Nanobody design against the growth inhibitor PemK from Sphingomonas

Target sequence: MTDFRPGALARVPFPYVDKNRLSHRPAVVVAVVPDGPEGPLLWVLMVTSAENPRWPGDIDVIDNHAAVGLPAPSLIRTAKIATVAARDAEWRGDIGPDLWAAVCERLGRHAQAWQSA

Starting nanobody, numbered sequentially along the chain: QVQLAESGGGLVQAGGSLRLSCAASGRLSRFLAMAWFRQAPGKERDFVAGINNLNGKLYYADSVKGRFTITRDNYKNTLYLQMDSLKPEDTAVYYCKGVTLDTVTNELYDVWGQGTLVTVSS

Predicted complex (target, then binder):
Amino acid sequence: MTDFRPGALARVPFPYVDKNRLSHRPAVVVAVVPDGPEGPLLWVLMVTSAENPRWPGDIDVIDNHAAVGLPAPSLIRTAKIATVAARDAEWRGDIGPDLWAAVCERLGRHAQAWQSA
Amino acid sequence: QVQLAESGGGLVQAGGSLRLSCAASGRLSRFLAMAWFRQAPGKERDFVAGINNLNGKLYYADSVKGRFTITRDNYKNTLYLQMDSLKPEDTAVYYCKGVTLDTVTNELYDVWGQGTLVTVSS
């Protein structure tokens, strides 16, 4: 049993529709959602190579990637939340308080809860 | 789908207090952020107060700072707005809003309650 918590780093399945079979990629857990039909779901942010083009809200993990358990310089892609089954995810670590604080701030901006209608 | 329902509105004299409640049909952790908005007759819906549910950071419109307090009770799955030192210009329908994720489409969307009327008489 792995009880994920916000800020966890996980490996999650990521389908490649054009070339590859299913692959696993690093992702940051932002929430655990218990209402999935076959058990809990995770809301995750995909982590990608820092060599990829930047999106608005990406968080750089360049000099500190090894310290958080990432094999290469990376980007936490906060603009796109994905849903995965918790049973398909593998815990790998925690991004730590500084990166988690940045994630929370970026997600708050995307949520736009406090902006005028 | 999680629903929101406001209560606690009513008629109050200027200088008085009210506490609004926003009950969720599920856990508050389903929302990335929650907020109170208000709409006076003939006006647009305006932001009042909000909370980032991930880190607990609070936000207030300048017009209510020091008078209104947003809180949450995760046990009761309820968001509150304590309104003190009420003024006639606070008269409005107050709405609760939550921002959540559609787990099928992975798109963020807003959930709104039906509103509760607050009338502040002079």

All structures and binding outcomes here were predicted by computation, not measured.

Mutant 1. Scored L54Y. Predicted verdict: a large loss against the starting design, which remained the template (the best design so far). In CDR2, L54 had rested against the target's helix residues C104 and L107. The mutant could not be placed reliably, but a rigid, partly polar ring may have suited this patch less well than leucine.

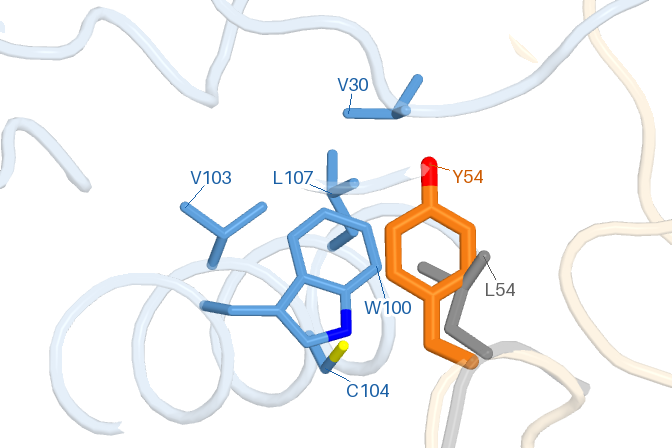
L54Y overlaid on the template's pose near target C104 and L107, with the old side chain gray, the new one orange and target residues blue. Only one of the repeated predictions is pictured each time, with dashes for its possible hydrogen bonds; the text follows the consensus of the predictions, so the two can differ.

Mutant 2. Flagging R30A+L54G: probably far looser than the template, as modelled. R30 in CDR1 had touched target V33 and formed a salt bridge with D35. Alanine removed that charge, while glycine removed the side chain covering target C104 and L107. No dependable pose emerged, and the two effects could not be separated.

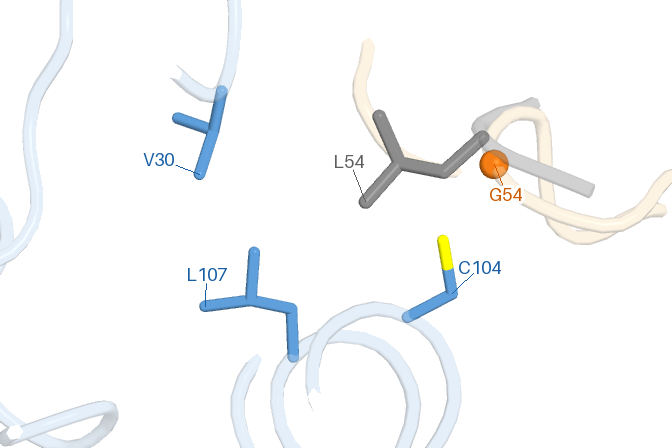
L54G overlaid on the template's pose, with target V30, C104 and L107.

Mutant 3. With T103P, the binder was predicted to hold the target less avidly. T103 in CDR3 had lain against target strand residues L41, W43 and T83. The mutant's pose was uncertain, though losing the hydroxyl or constraining the backbone could have disturbed this fit.

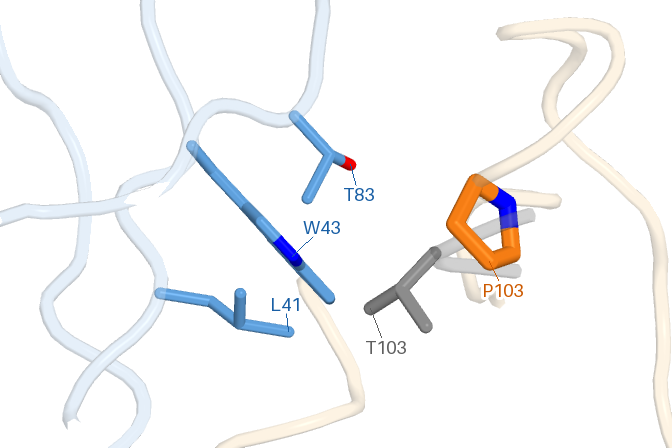
T103P beside target L41, W43 and T83.

Mutant 4. Scored N106T. Predicted verdict: a large loss. N106 in CDR3 had touched target A82 and hydrogen-bonded to both the backbone and side chain of T83. The model settled on no clear arrangement. Threonine is also polar, but it probably lacked the reach and geometry to replace the amide's bonds.

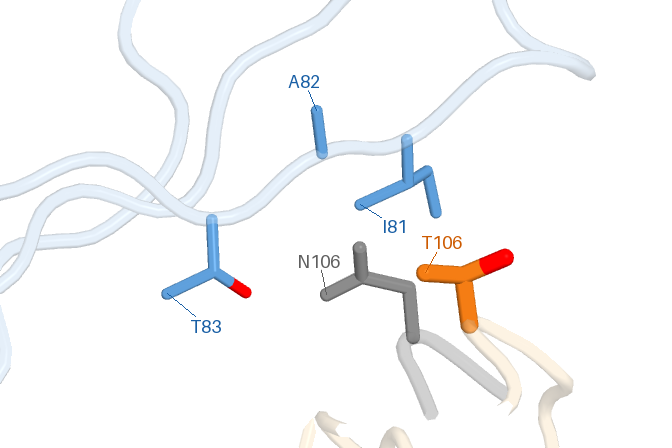
N106T beside target I81, A82 and T83.

Mutant 5. Flagging N55Y+T103V: expected to be much looser than the template. N55 in CDR2 had touched target C104, and tyrosine added considerable bulk there. Valine kept the shape of T103 but put a methyl in place of its hydroxyl beside target L41, W43 and T83. The complex was unresolved, and either replacement could have been responsible.

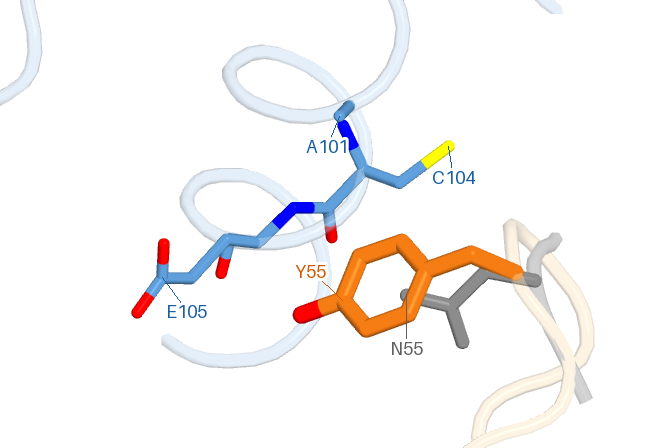
N55Y overlaid on the template's pose, with target A101, C104 and E105.

Mutant 6. With Y59W+T103I, the binder was predicted to bind far less avidly. Y59 in CDR2 had leaned on target W114, and T103 on the target's strands. Both replacements were larger and may have crowded their sites, although there was no trustworthy pose to confirm this or to single out either.

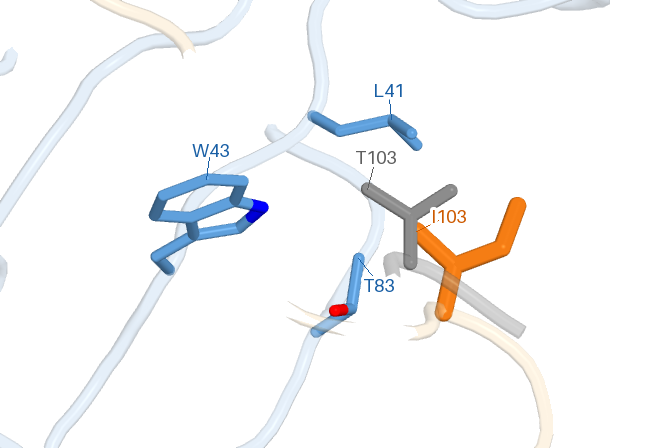
T103I beside target L41, W43 and T83.

Mutant 7. Scored L32R+T100I. Predicted verdict: a heavy loss. L32 in CDR1 had packed against target W43, which T100 in CDR3 only grazed. No clear binding mode was found. A charged group in place of a hydrophobic contact was a plausible cause, but the isoleucine might also have contributed.

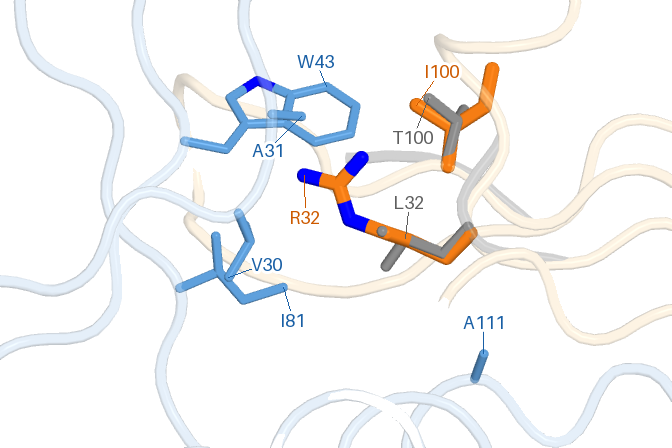
L32R+T100I overlaid on the template's pose, with target V30, W43, I81 and A111.

Mutant 8. Flagging L32Y: computed to be much looser than the template. This time the leucine against target W43 was replaced alone, and the pose again became unreliable. Aromatic rings can stack on tryptophan, but the space here seemed better suited to a compact aliphatic side chain.

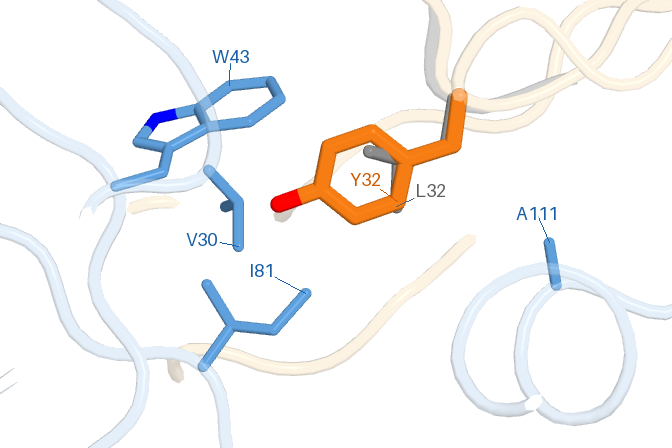
L32Y overlaid on the template's pose, with target V30, W43, I81 and A111.

Mutant 9. With R30P, the binder was predicted to bind more avidly, and this mutant became the template. Proline gave up the salt bridge to target D35, kept the contact with V33 and added A31 and W43. Its nonpolar ring probably suited this hydrophobic strand surface and may have steadied CDR1. Elsewhere, binder R45 gained target A117, binder F47 and Y59 moved from target W114 to Q115 and Q112 respectively, and binder V99 lost target A113.

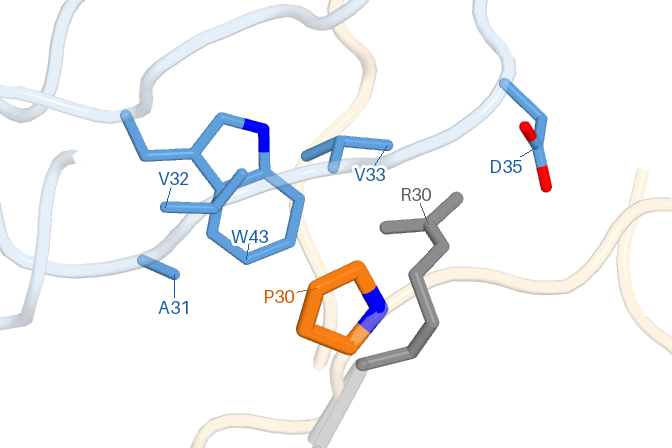
R30P beside target A31, V33, D35 and W43.

Mutant 10. Scored L54V+T103S. Predicted verdict: a large loss against the new template, where L54 touched target V30 as well as C104 and L107. T103 still met target L41, W43 and T83. Each replacement removed one carbon and may have left a gap, but the pose was too uncertain to tell which mattered.

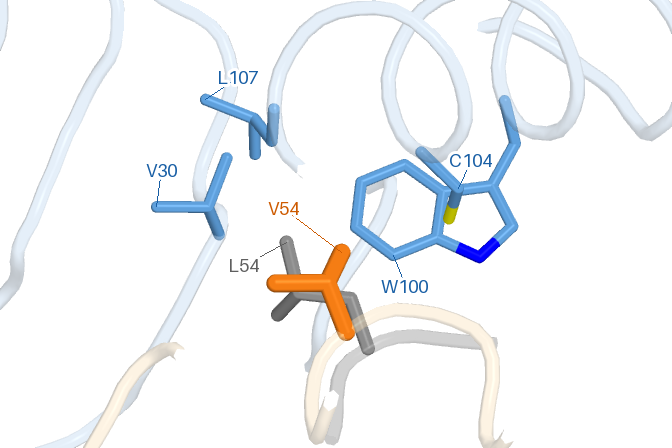
L54V beside target V30, C104 and L107.

Mutant 11. Flagging N55R: predicted to be far looser than the template. A long, charged side chain replaced the small amide against target C104, and no convincing complex resulted. Together with the tyrosine in mutant 5, this suggested that large residues fitted poorly here.

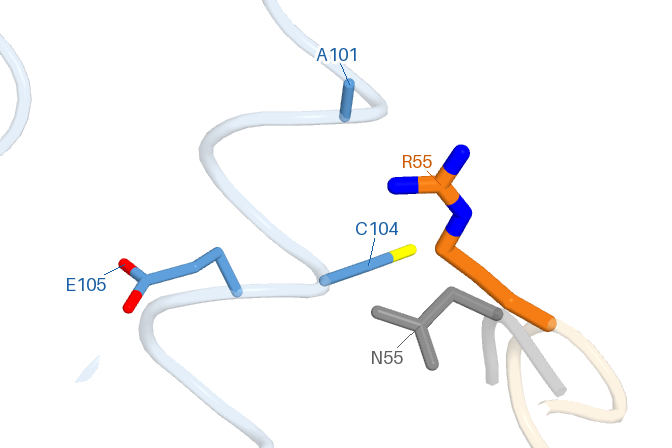
N55R beside target A101, C104 and E105.

Mutant 12. With L101F, the binder was expected to bind much less avidly. L101 in CDR3 had nestled against target W43 and I81. The mutant could not be positioned with confidence. Since phenylalanine is also hydrophobic, its size and flat shape were the likelier problem.

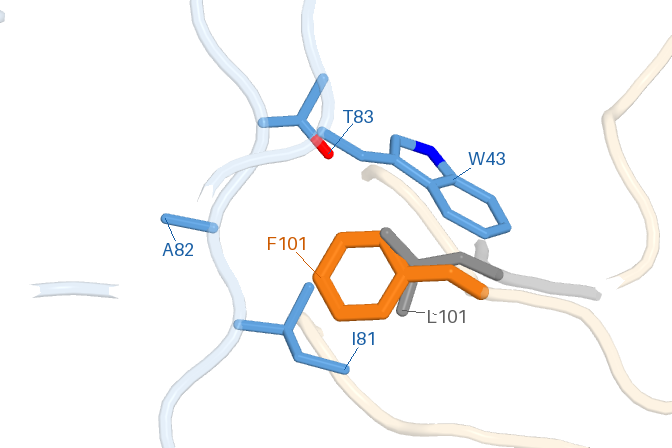
L101F beside target W43, I81, A82 and T83.

Mutant 13. Scored I51Y+N52G. Predicted verdict: a large loss. In CDR2, I51 had made no lasting target contact, while N52 had hydrogen-bonded to the backbone of target C104. Glycine removed the amide, and tyrosine may have upset the nanobody's own packing. The pose was indeterminate, and neither explanation was tested alone.

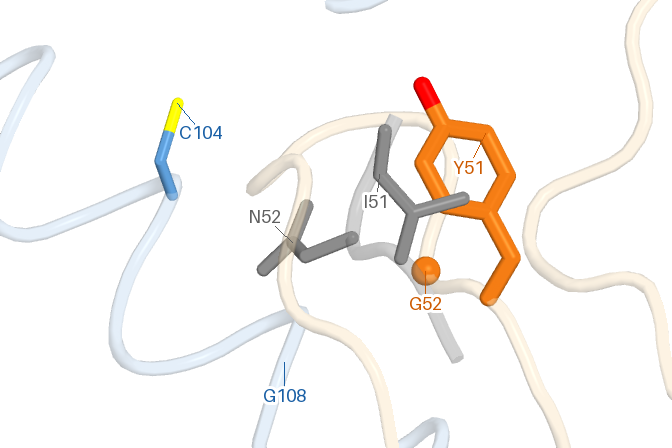
I51Y+N52G near target C104 and G108.

Mutant 14. Flagging G50Y: much looser than the template, by prediction. G50 in CDR2 had no consistent contact with the target. Tyrosine hydrogen-bonded to the backbone of target G108 and packed against Q112 and W114, while binder R45 lost target A117. These mostly added contacts did not explain the outcome, though fitting the ring may have introduced strain.

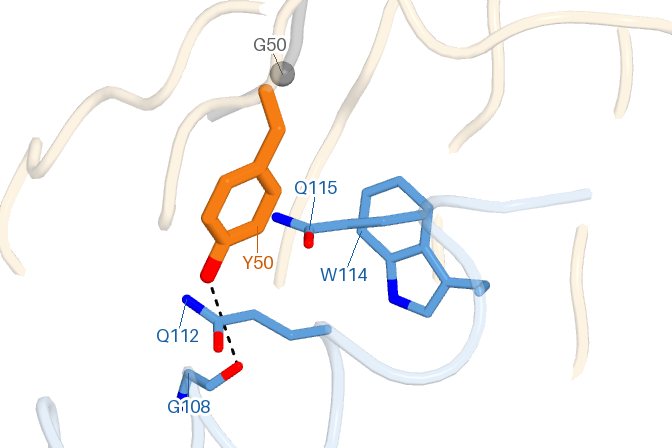
G50Y beside target G108, Q112, W114 and Q115.

Mutant 15. With L32G, the binder was predicted to hold the target far less avidly. Glycine left no side chain to meet target W43, and the binding mode was no longer well defined. Alongside the arginine and tyrosine results, this pointed to a need for a medium-sized nonpolar residue.

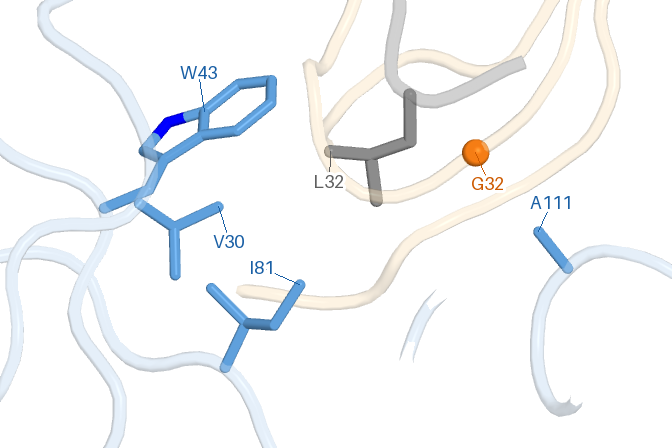
L32G overlaid on the template's pose, with target V30, W43, I81 and A111.

Mutant 16. Scored G50R. Predicted verdict: a large loss. Arginine filled a position that had made no regular target contact, and it yielded no credible pose. With two very different large side chains faring badly, glycine's value may have been the room it left.

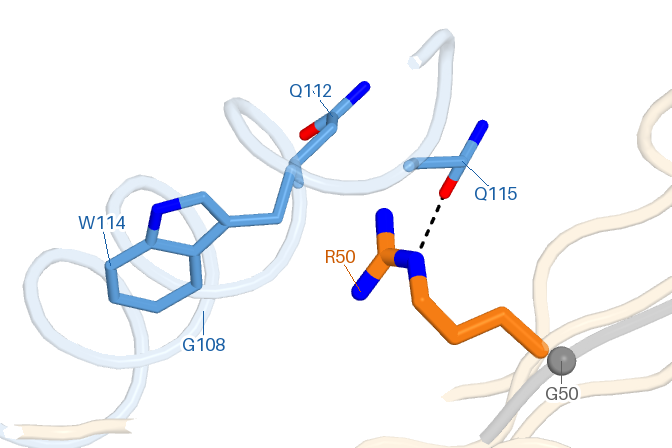
G50R beside target G108, Q112, W114 and Q115.

Mutant 17. Flagging L32I+Y59F: predicted to be tighter than the template, which it replaced. Isoleucine preserved the aliphatic contact with target W43. Y59 had packed against and hydrogen-bonded to target Q112, whereas phenylalanine, lacking the hydroxyl, lay against W114. Binder F37 and F47 also gained target W114, and the hydrogen bond from binder K97 shifted from the backbone of target W114 to that of Q112. Binder R45 and F47 lost target A117 and Q115, respectively. The aromatic cluster around W114 may have helped, but neither replacement could be credited alone.

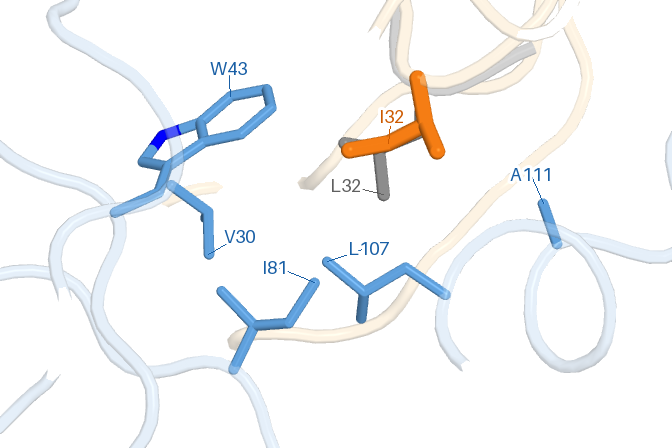
L32I beside target V30, W43, I81, L107 and A111.

The best design carried R30P+L32I+Y59F. It was predicted to be far better than the start, with moderate confidence in its interface.

Final sequence: QVQLAESGGGLVQAGGSLRLSCAASGRLSPFIAMAWFRQAPGKERDFVAGINNLNGKLFYADSVKGRFTITRDNYKNTLYLQMDSLKPEDTAVYYCKGVTLDTVTNELYDVWGQGTLVTVSS

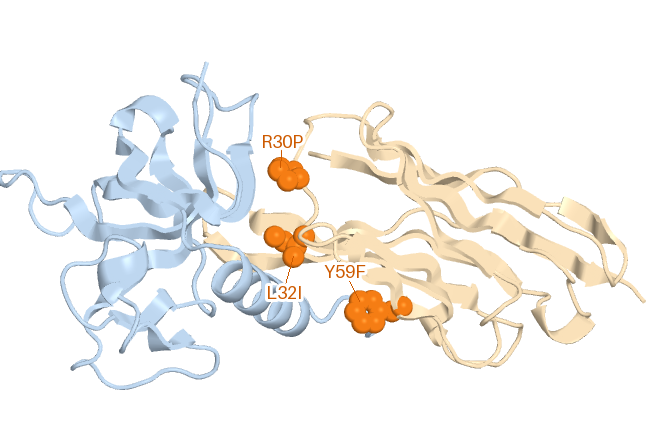
The final complex, with the target pale blue, the binder pale orange and side chains that differ from the start as orange spheres.

The predictions favored close-fitting, largely nonpolar cover around target W43: proline at binder position 30, leucine or isoleucine at 32, leucine at 101 and threonine at 103. The salt bridge to target D35 was dispensable when proline took its place. Beside this patch, they favored the amide of binder N106 bonding to target T83, and along the helix at target C104 and L107 they favored keeping binder N52, L54 and N55.

In the final model, target W114 was surrounded by binder A33, A35, F37, F47 and F59, while binder K97 bonded to the nearby backbone and V99 touched target A111 and A113. Of these binder positions, only 59 was varied.

The predictions argued against large side chains at binder positions 50 and 55, aromatic rings at 32, 54 and 101, glycine at 32, proline at 103 and threonine at 106. Shrinking L54, removing the N52 amide and other changes to T103 also fared poorly, though only in pairs. Overall, they favored compact hydrophobic side chains and well-placed hydrogen bonds over added bulk.